# Shaping a minibinder around a tryptophan on acylphosphatase

A tryptophan sits on a helix of this bacterial acylphosphatase, with arginines nearby and a glycine-rich loop just ahead of it. Here an 83-residue helical minibinder is mutated against that site. All structures and outcomes come from a computational model, so treat them as plausible forecasts that no experiment has checked.

Target sequence: MARARFVVQGRVQGVGFRWFVLREARRLGLVGVARNLADGTVEVLAEGRDEAVAELARALSRGPSMAQVERVDKSDLPREVNLPNSFETD

Starting binder: SPSLEGALAAVRRLYKEAKTFTDMLIKVEEDPAFIAFFGGDEEKADEFIGQFFDASEGLSPEKKHELLIERLKVQNEKQEAAQ

Each round mutates the running best, initially the starting binder, and is compared with it. Mutations are always in the binder.

## 1. What does Leu25Val do?

Leu25, on the binder's second helix, rests against target Trp19.

Prediction: Computed binding goes down. Valine still touches Trp19, but its shorter, beta-branched side chain probably suits the ring and the helix less well. The starting binder stays.

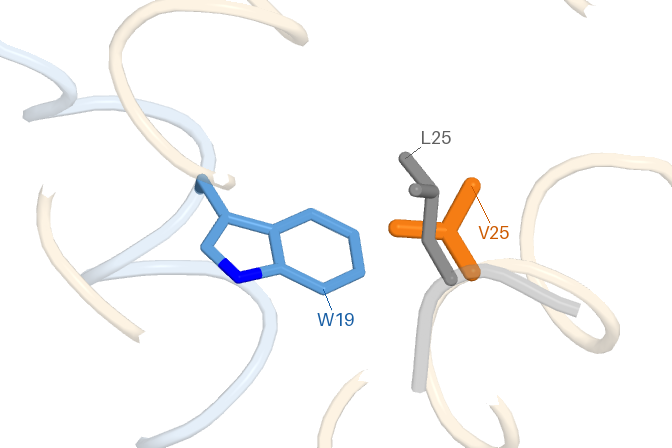
Leu25Val beside target Trp19, with the old side chain gray, the new one orange and target residues blue. These views use one predicted model apiece and draw its polar contacts as dashes; the text goes by what most predictions agree on, which may be fewer bonds.

## 2. How does Glu43Leu/Phe53Leu/Asp54Glu fare?

All three lie on helix 4. Glu43 touches target Ser65, and Phe53 meets Arg18, Trp19 and Thr89. Asp54 hydrogen-bonds to the target backbone at Val15 and Gly16 and forms a salt bridge with Arg18.

Prediction: The modelled interface deteriorates sharply. Leu43 has no stable partner, Leu53 loses Arg18, and Glu54 keeps the salt bridge but drops the Val15 bond. Any of these losses could matter.

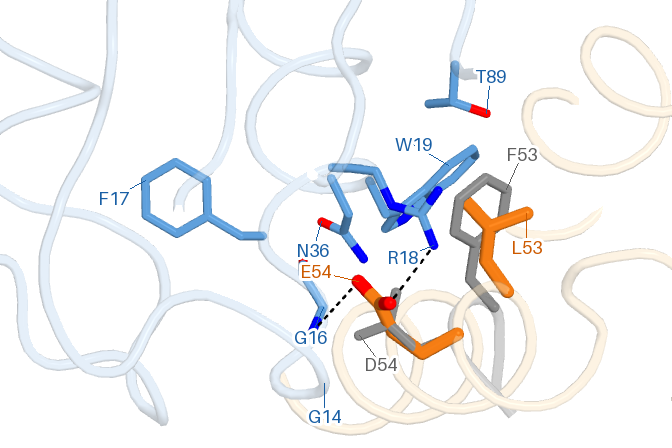
Asp54Glu and Phe53Leu near target Gly16, Arg18, Trp19 and Thr89.

## 3. What happens with Gly50Phe?

Gly50, on helix 4, only grazes target Gly16 and Trp19.

Prediction: The mutant underperforms in silico. Phenylalanine contacts both, plus Arg23 and Pro64, but binder Glu47 loses its bond to Ser65 and Gln51 leaves Met66. The ring may wedge the helix out of position.

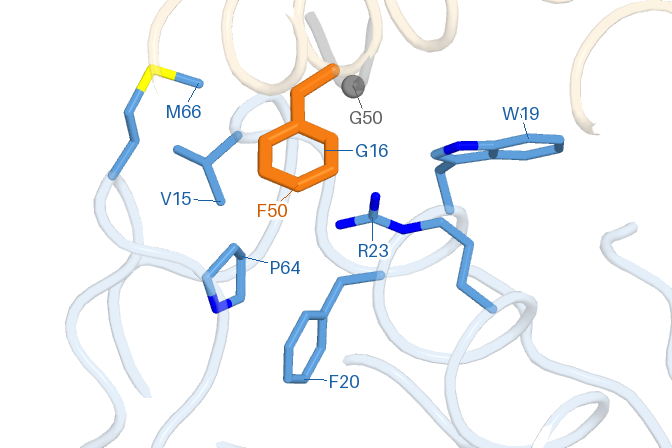
Gly50Phe among target Gly16, Trp19, Arg23 and Pro64.

## 4. Can Asp54His hold the loop?

Asp54 engages both the target's loop backbone and Arg18.

Prediction: Computed binding goes down steeply. Histidine hydrogen-bonds to Arg18, but the salt bridge and backbone bonds vanish. A compact carboxylate seems suited to accepting bonds from the loop's amides while pairing with the arginine.

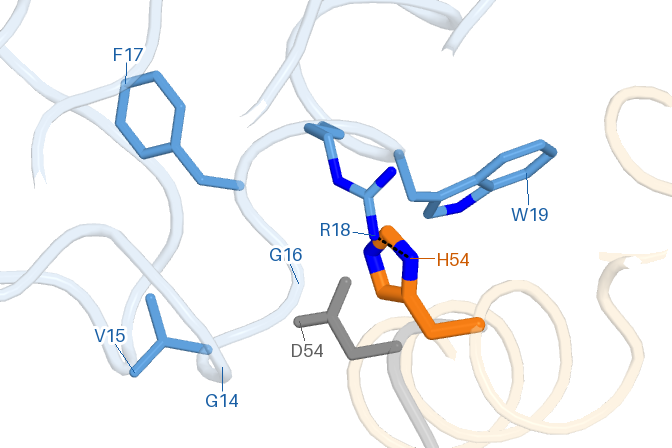
Asp54His beside the target's Gly14–Gly16 loop and Arg18.

## 5. What comes of Ile26Asp/Glu29Asp/Glu47Arg?

On helix 2, Ile26 lies against target Trp19 and Arg23, while Glu29 hydrogen-bonds to Trp19 and pairs with Arg23. Glu47, on helix 4, bonds to Ser65 and touches Met66.

Prediction: The trio is expected to reduce affinity. Asp26 forms salt bridges with target Arg23 and Arg26 but leaves Trp19. Asp29 keeps its partners, and Arg47 loses Ser65. The extra charge pairs apparently cannot offset the losses.

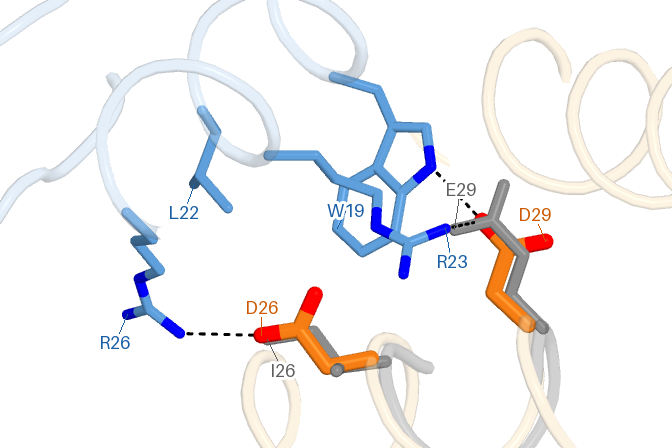
Ile26Asp and Glu29Asp facing target Trp19, Arg23 and Arg26.

## 6. Where does Asp46His/Gln51Leu/Glu57Asp lead?

On helix 4, Asp46 brushes target Trp19 and Gln51 touches Met66. Glu57, in the following loop, pairs with Arg18.

Prediction: The modelled interface improves, making this the running best. His46 lies against Arg23, Leu51 finds hydrophobic Val15, and Asp57 keeps the salt bridge. Binder Thr22 also reaches Trp19. Added packing may explain the gain, but no single mutation can claim it.

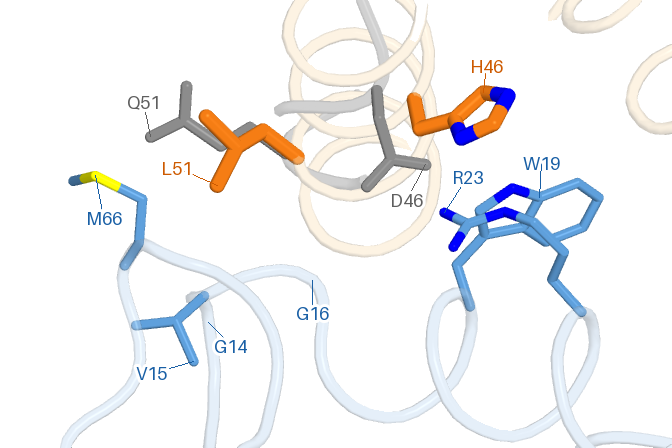
Gln51Leu and Asp46His near target Val15, Trp19, Arg23 and Met66.

## 7. What does Phe53His change?

Phe53 nestles against target Arg18, Trp19 and Thr89.

Prediction: The mutant outperforms in silico and becomes the running best. Histidine keeps all three contacts and adds a hydrogen bond to Thr89. A flat ring with polar nitrogens likely matches this partly polar patch better.

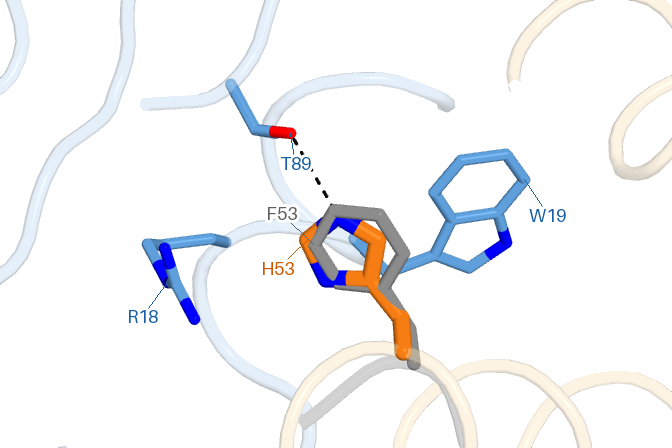
Phe53His against target Arg18, Trp19 and Thr89.

## 8. How about Ile26Pro/Glu29Gln/His53Phe?

Ile26 now touches target Trp19, Leu22 and Arg26. Glu29 pairs with Arg23, and His53 bonds to Thr89.

Prediction: Computed binding drops heavily. Pro26 retains only Trp19, Gln29 loses the salt bridge, and Phe53 gives up the bond gained in round 7. Proline may also distort helix 2, where Asp23 loses its pairing with target Arg26.

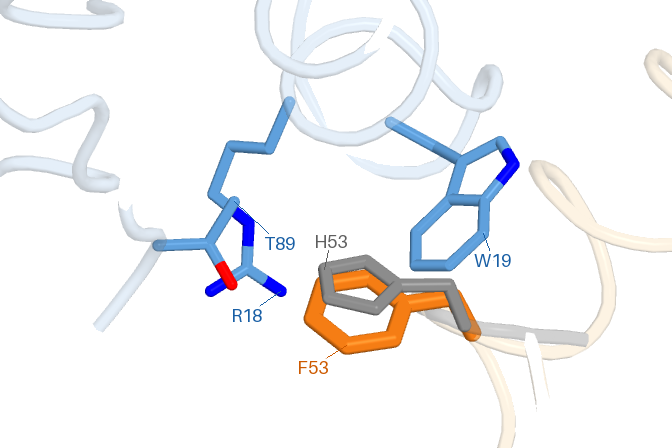
His53Phe beside target Arg18, Trp19 and Thr89.

## 9. What follows from Thr22Ile/Glu29Trp/Ile49Met?

Thr22 on helix 2 and Ile49 on helix 4 both touch target Trp19. Glu29 links it to Arg23.

Prediction: The modelled interface deteriorates. Ile22 shifts to target Leu22, while Met49 stays on Trp19. Trp29 lies against Trp19 and Arg23 without the hydrogen bond or salt bridge, a plausible cost, though the mutations are not separated.

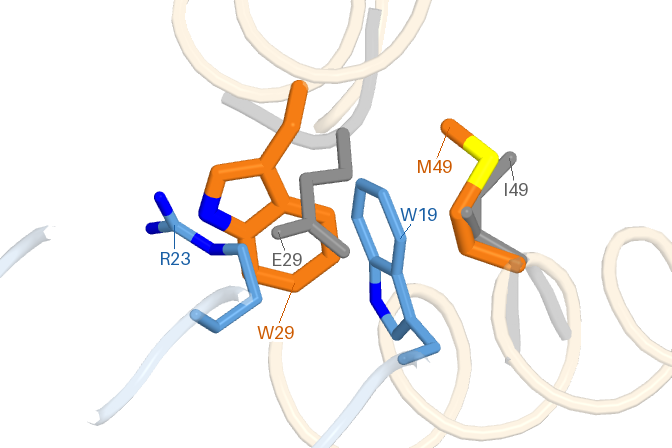
Glu29Trp and Ile49Met around target Trp19 and Arg23.

## 10. Does Glu47Asn matter?

Glu47 hydrogen-bonds to target Ser65 and leans on Met66.

Prediction: Computed binding is about the same, so Glu47 stays. Asparagine preserves both contacts, suggesting that the charge is dispensable.

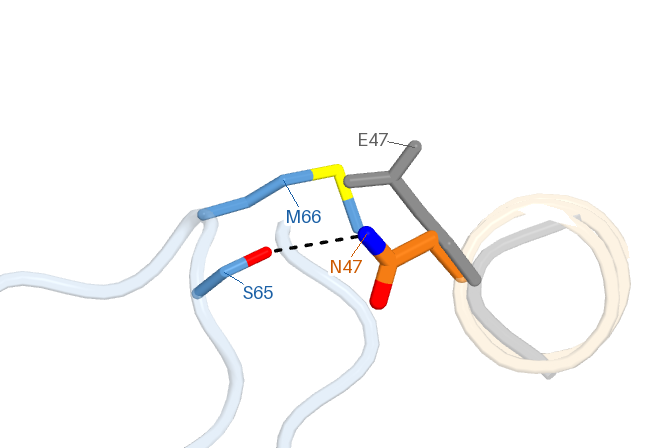
Glu47Asn next to target Ser65 and Met66.

## 11. What is the effect of Gly50Ile?

Gly50 has only glancing contact with target Gly16 and Trp19.

Prediction: This is expected to reduce affinity greatly. Isoleucine presses on Gly16, Trp19 and Met66, while binder Thr22 and Glu29 lose packing with Trp19, and His46 leaves Arg23. As with phenylalanine, bulk here seems to displace other contacts.

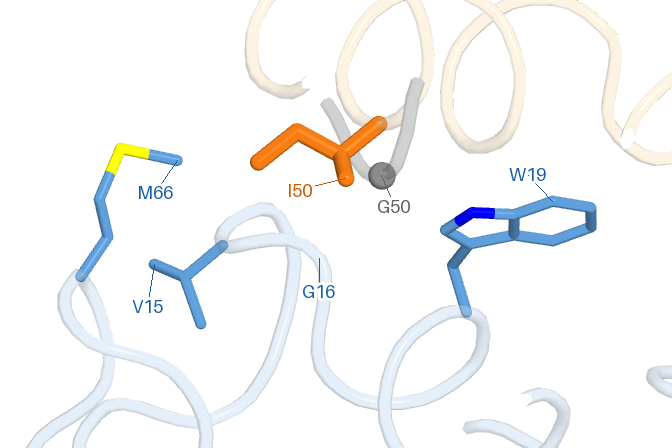
Gly50Ile among target Val15, Gly16, Trp19 and Met66.

## 12. How does Ile26Arg behave?

Binder Ile26 spans target Trp19, Leu22 and Arg26.

Prediction: The two designs roughly tie in silico, and isoleucine stays. Arginine keeps all three contacts, probably through its long carbon stem, despite sitting near the like charge of target Arg26.

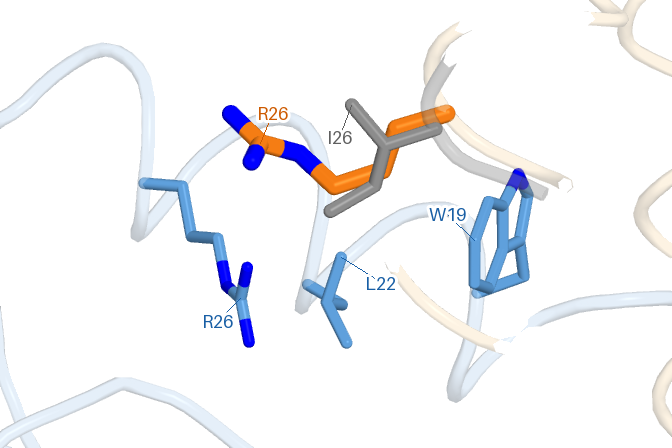
Ile26Arg facing target Trp19, Leu22 and Arg26.

## 13. And Glu47Gln?

Glu47 still meets target Ser65 and Met66.

Prediction: The modelled interface holds steady, as does the running best. Like asparagine, glutamine keeps the hydrogen bond and the packing, so a neutral amide appears sufficient.

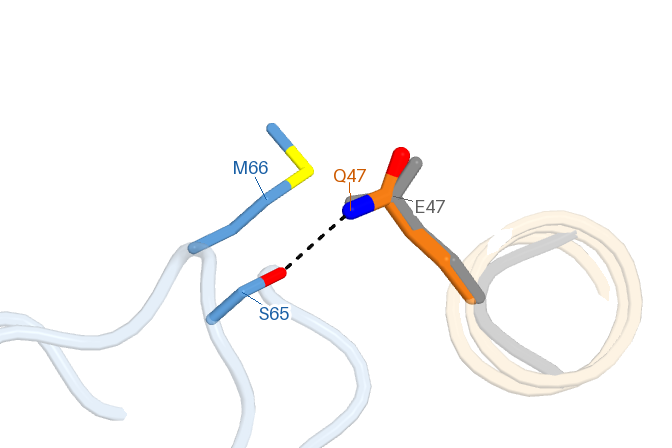
Glu47Gln beside target Ser65 and Met66.

## 14. What does His46Tyr/Glu47Leu/His53Phe bring?

His46 rests on target Arg23, Glu47 bonds to Ser65, and His53 bonds to Thr89.

Prediction: Computed binding goes down. Tyr46 moves to Trp19 and Phe20, while Leu47 and Phe53 cannot make the side-chain hydrogen bonds. Those lost polar contacts likely contribute, in line with round 7.

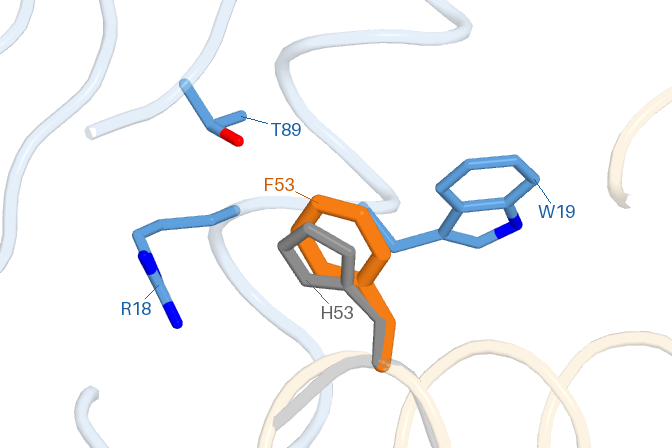
His53Phe with target Arg18, Trp19 and Thr89.

## 15. How does Glu29Phe/Glu47Ser/Gly50Leu turn out?

Glu29 engages target Trp19 and Arg23, Glu47 meets Ser65 and Met66, and Gly50 skims Gly16 and Trp19.

Prediction: The combination underperforms badly in silico. Phe29 offers only packing, Ser47 has no lasting contact, and Leu50 meets Gly16 while binder Leu51 leaves Val15. Crowding at 50 may again add to the polar losses.

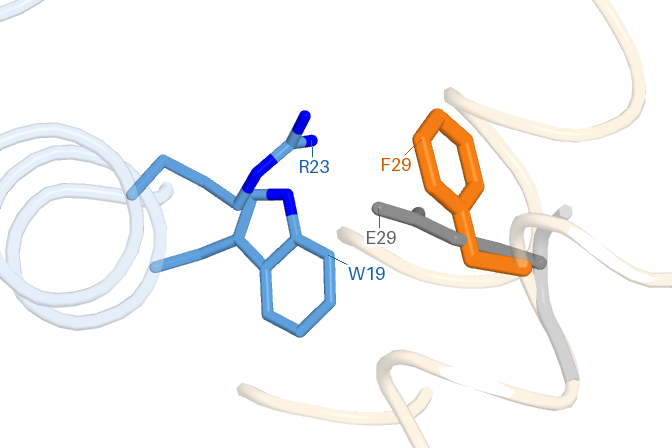
Glu29Phe near target Trp19 and Arg23, with the old binder overlaid on the new pose.

## 16. What about Ala10Val/Asp23Glu/Leu51Gln?

Ala10, on helix 1, has no regular target contact. Binder Asp23 pairs with target Arg26, and Leu51 touches Val15.

Prediction: Computed binding barely moves, and the running best stands. Val10 remains off the interface, Glu23 keeps the salt bridge, and Gln51 only brushes Gly16 and Met66. Leu51 may therefore not be essential to the gain in round 6.

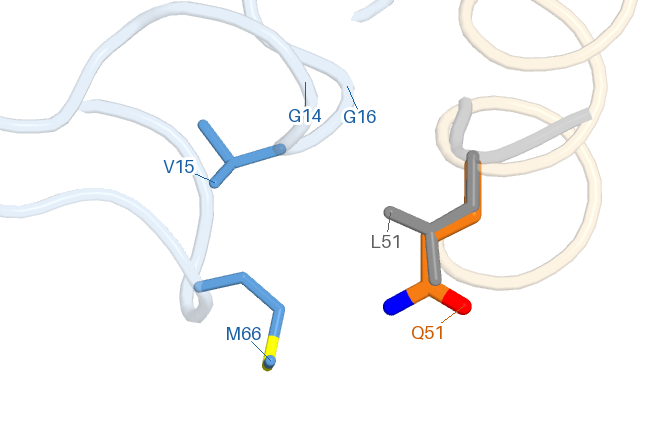
Leu51Gln near target Val15, Gly16 and Met66.

## 17. What results from Ile49Val?

Ile49 sits against target Trp19.

Prediction: Affinity is expected to stay similar, so Ile49 remains. Valine still reaches the ring, suggesting that the extra carbon adds little.

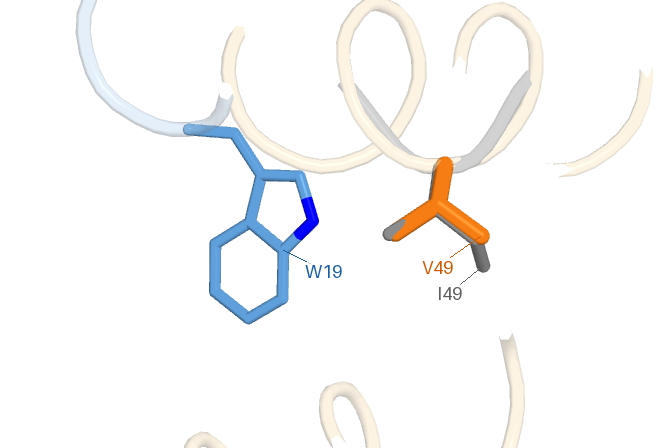
Ile49Val against target Trp19.

## What this target wants

The best design comes from round 7 and carries Asp46His/Gln51Leu/Phe53His/Glu57Asp. It far outperforms the start in silico, with a confidently modelled interface.

Final binder: SPSLEGALAAVRRLYKEAKTFTDMLIKVEEDPAFIAFFGGDEEKAHEFIGLFHDASDGLSPEKKHELLIERLKVQNEKQEAAQ

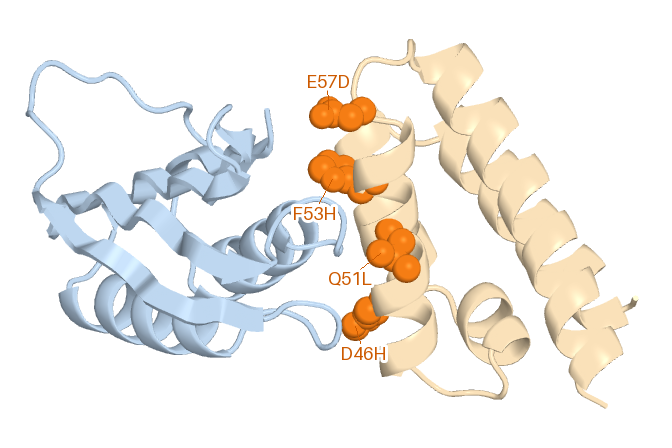
The final complex, with the target pale blue, the binder pale orange and side chains that differ from the start as orange spheres.

The predictions favor surrounding target Trp19 with packing from binder positions 22, 25, 26 and 49. Leucine beats valine at 25, while 26 tolerates arginine and 49 valine.

They also favor well-placed polar groups: Asp54 for the target's loop backbone and Arg18, His53 for Thr89, and a hydrogen-bonding residue at 47 for Ser65. Acids at binder positions 23, 29 and 57 pair with target Arg26, Arg23 and Arg18, respectively. His46 and Leu51 add packing, though their individual value is unresolved.

The models argue against bulk at Gly50 and against replacing Asp54. Proline at 26 and aromatics at 29 also look risky, although both were tried only in combinations.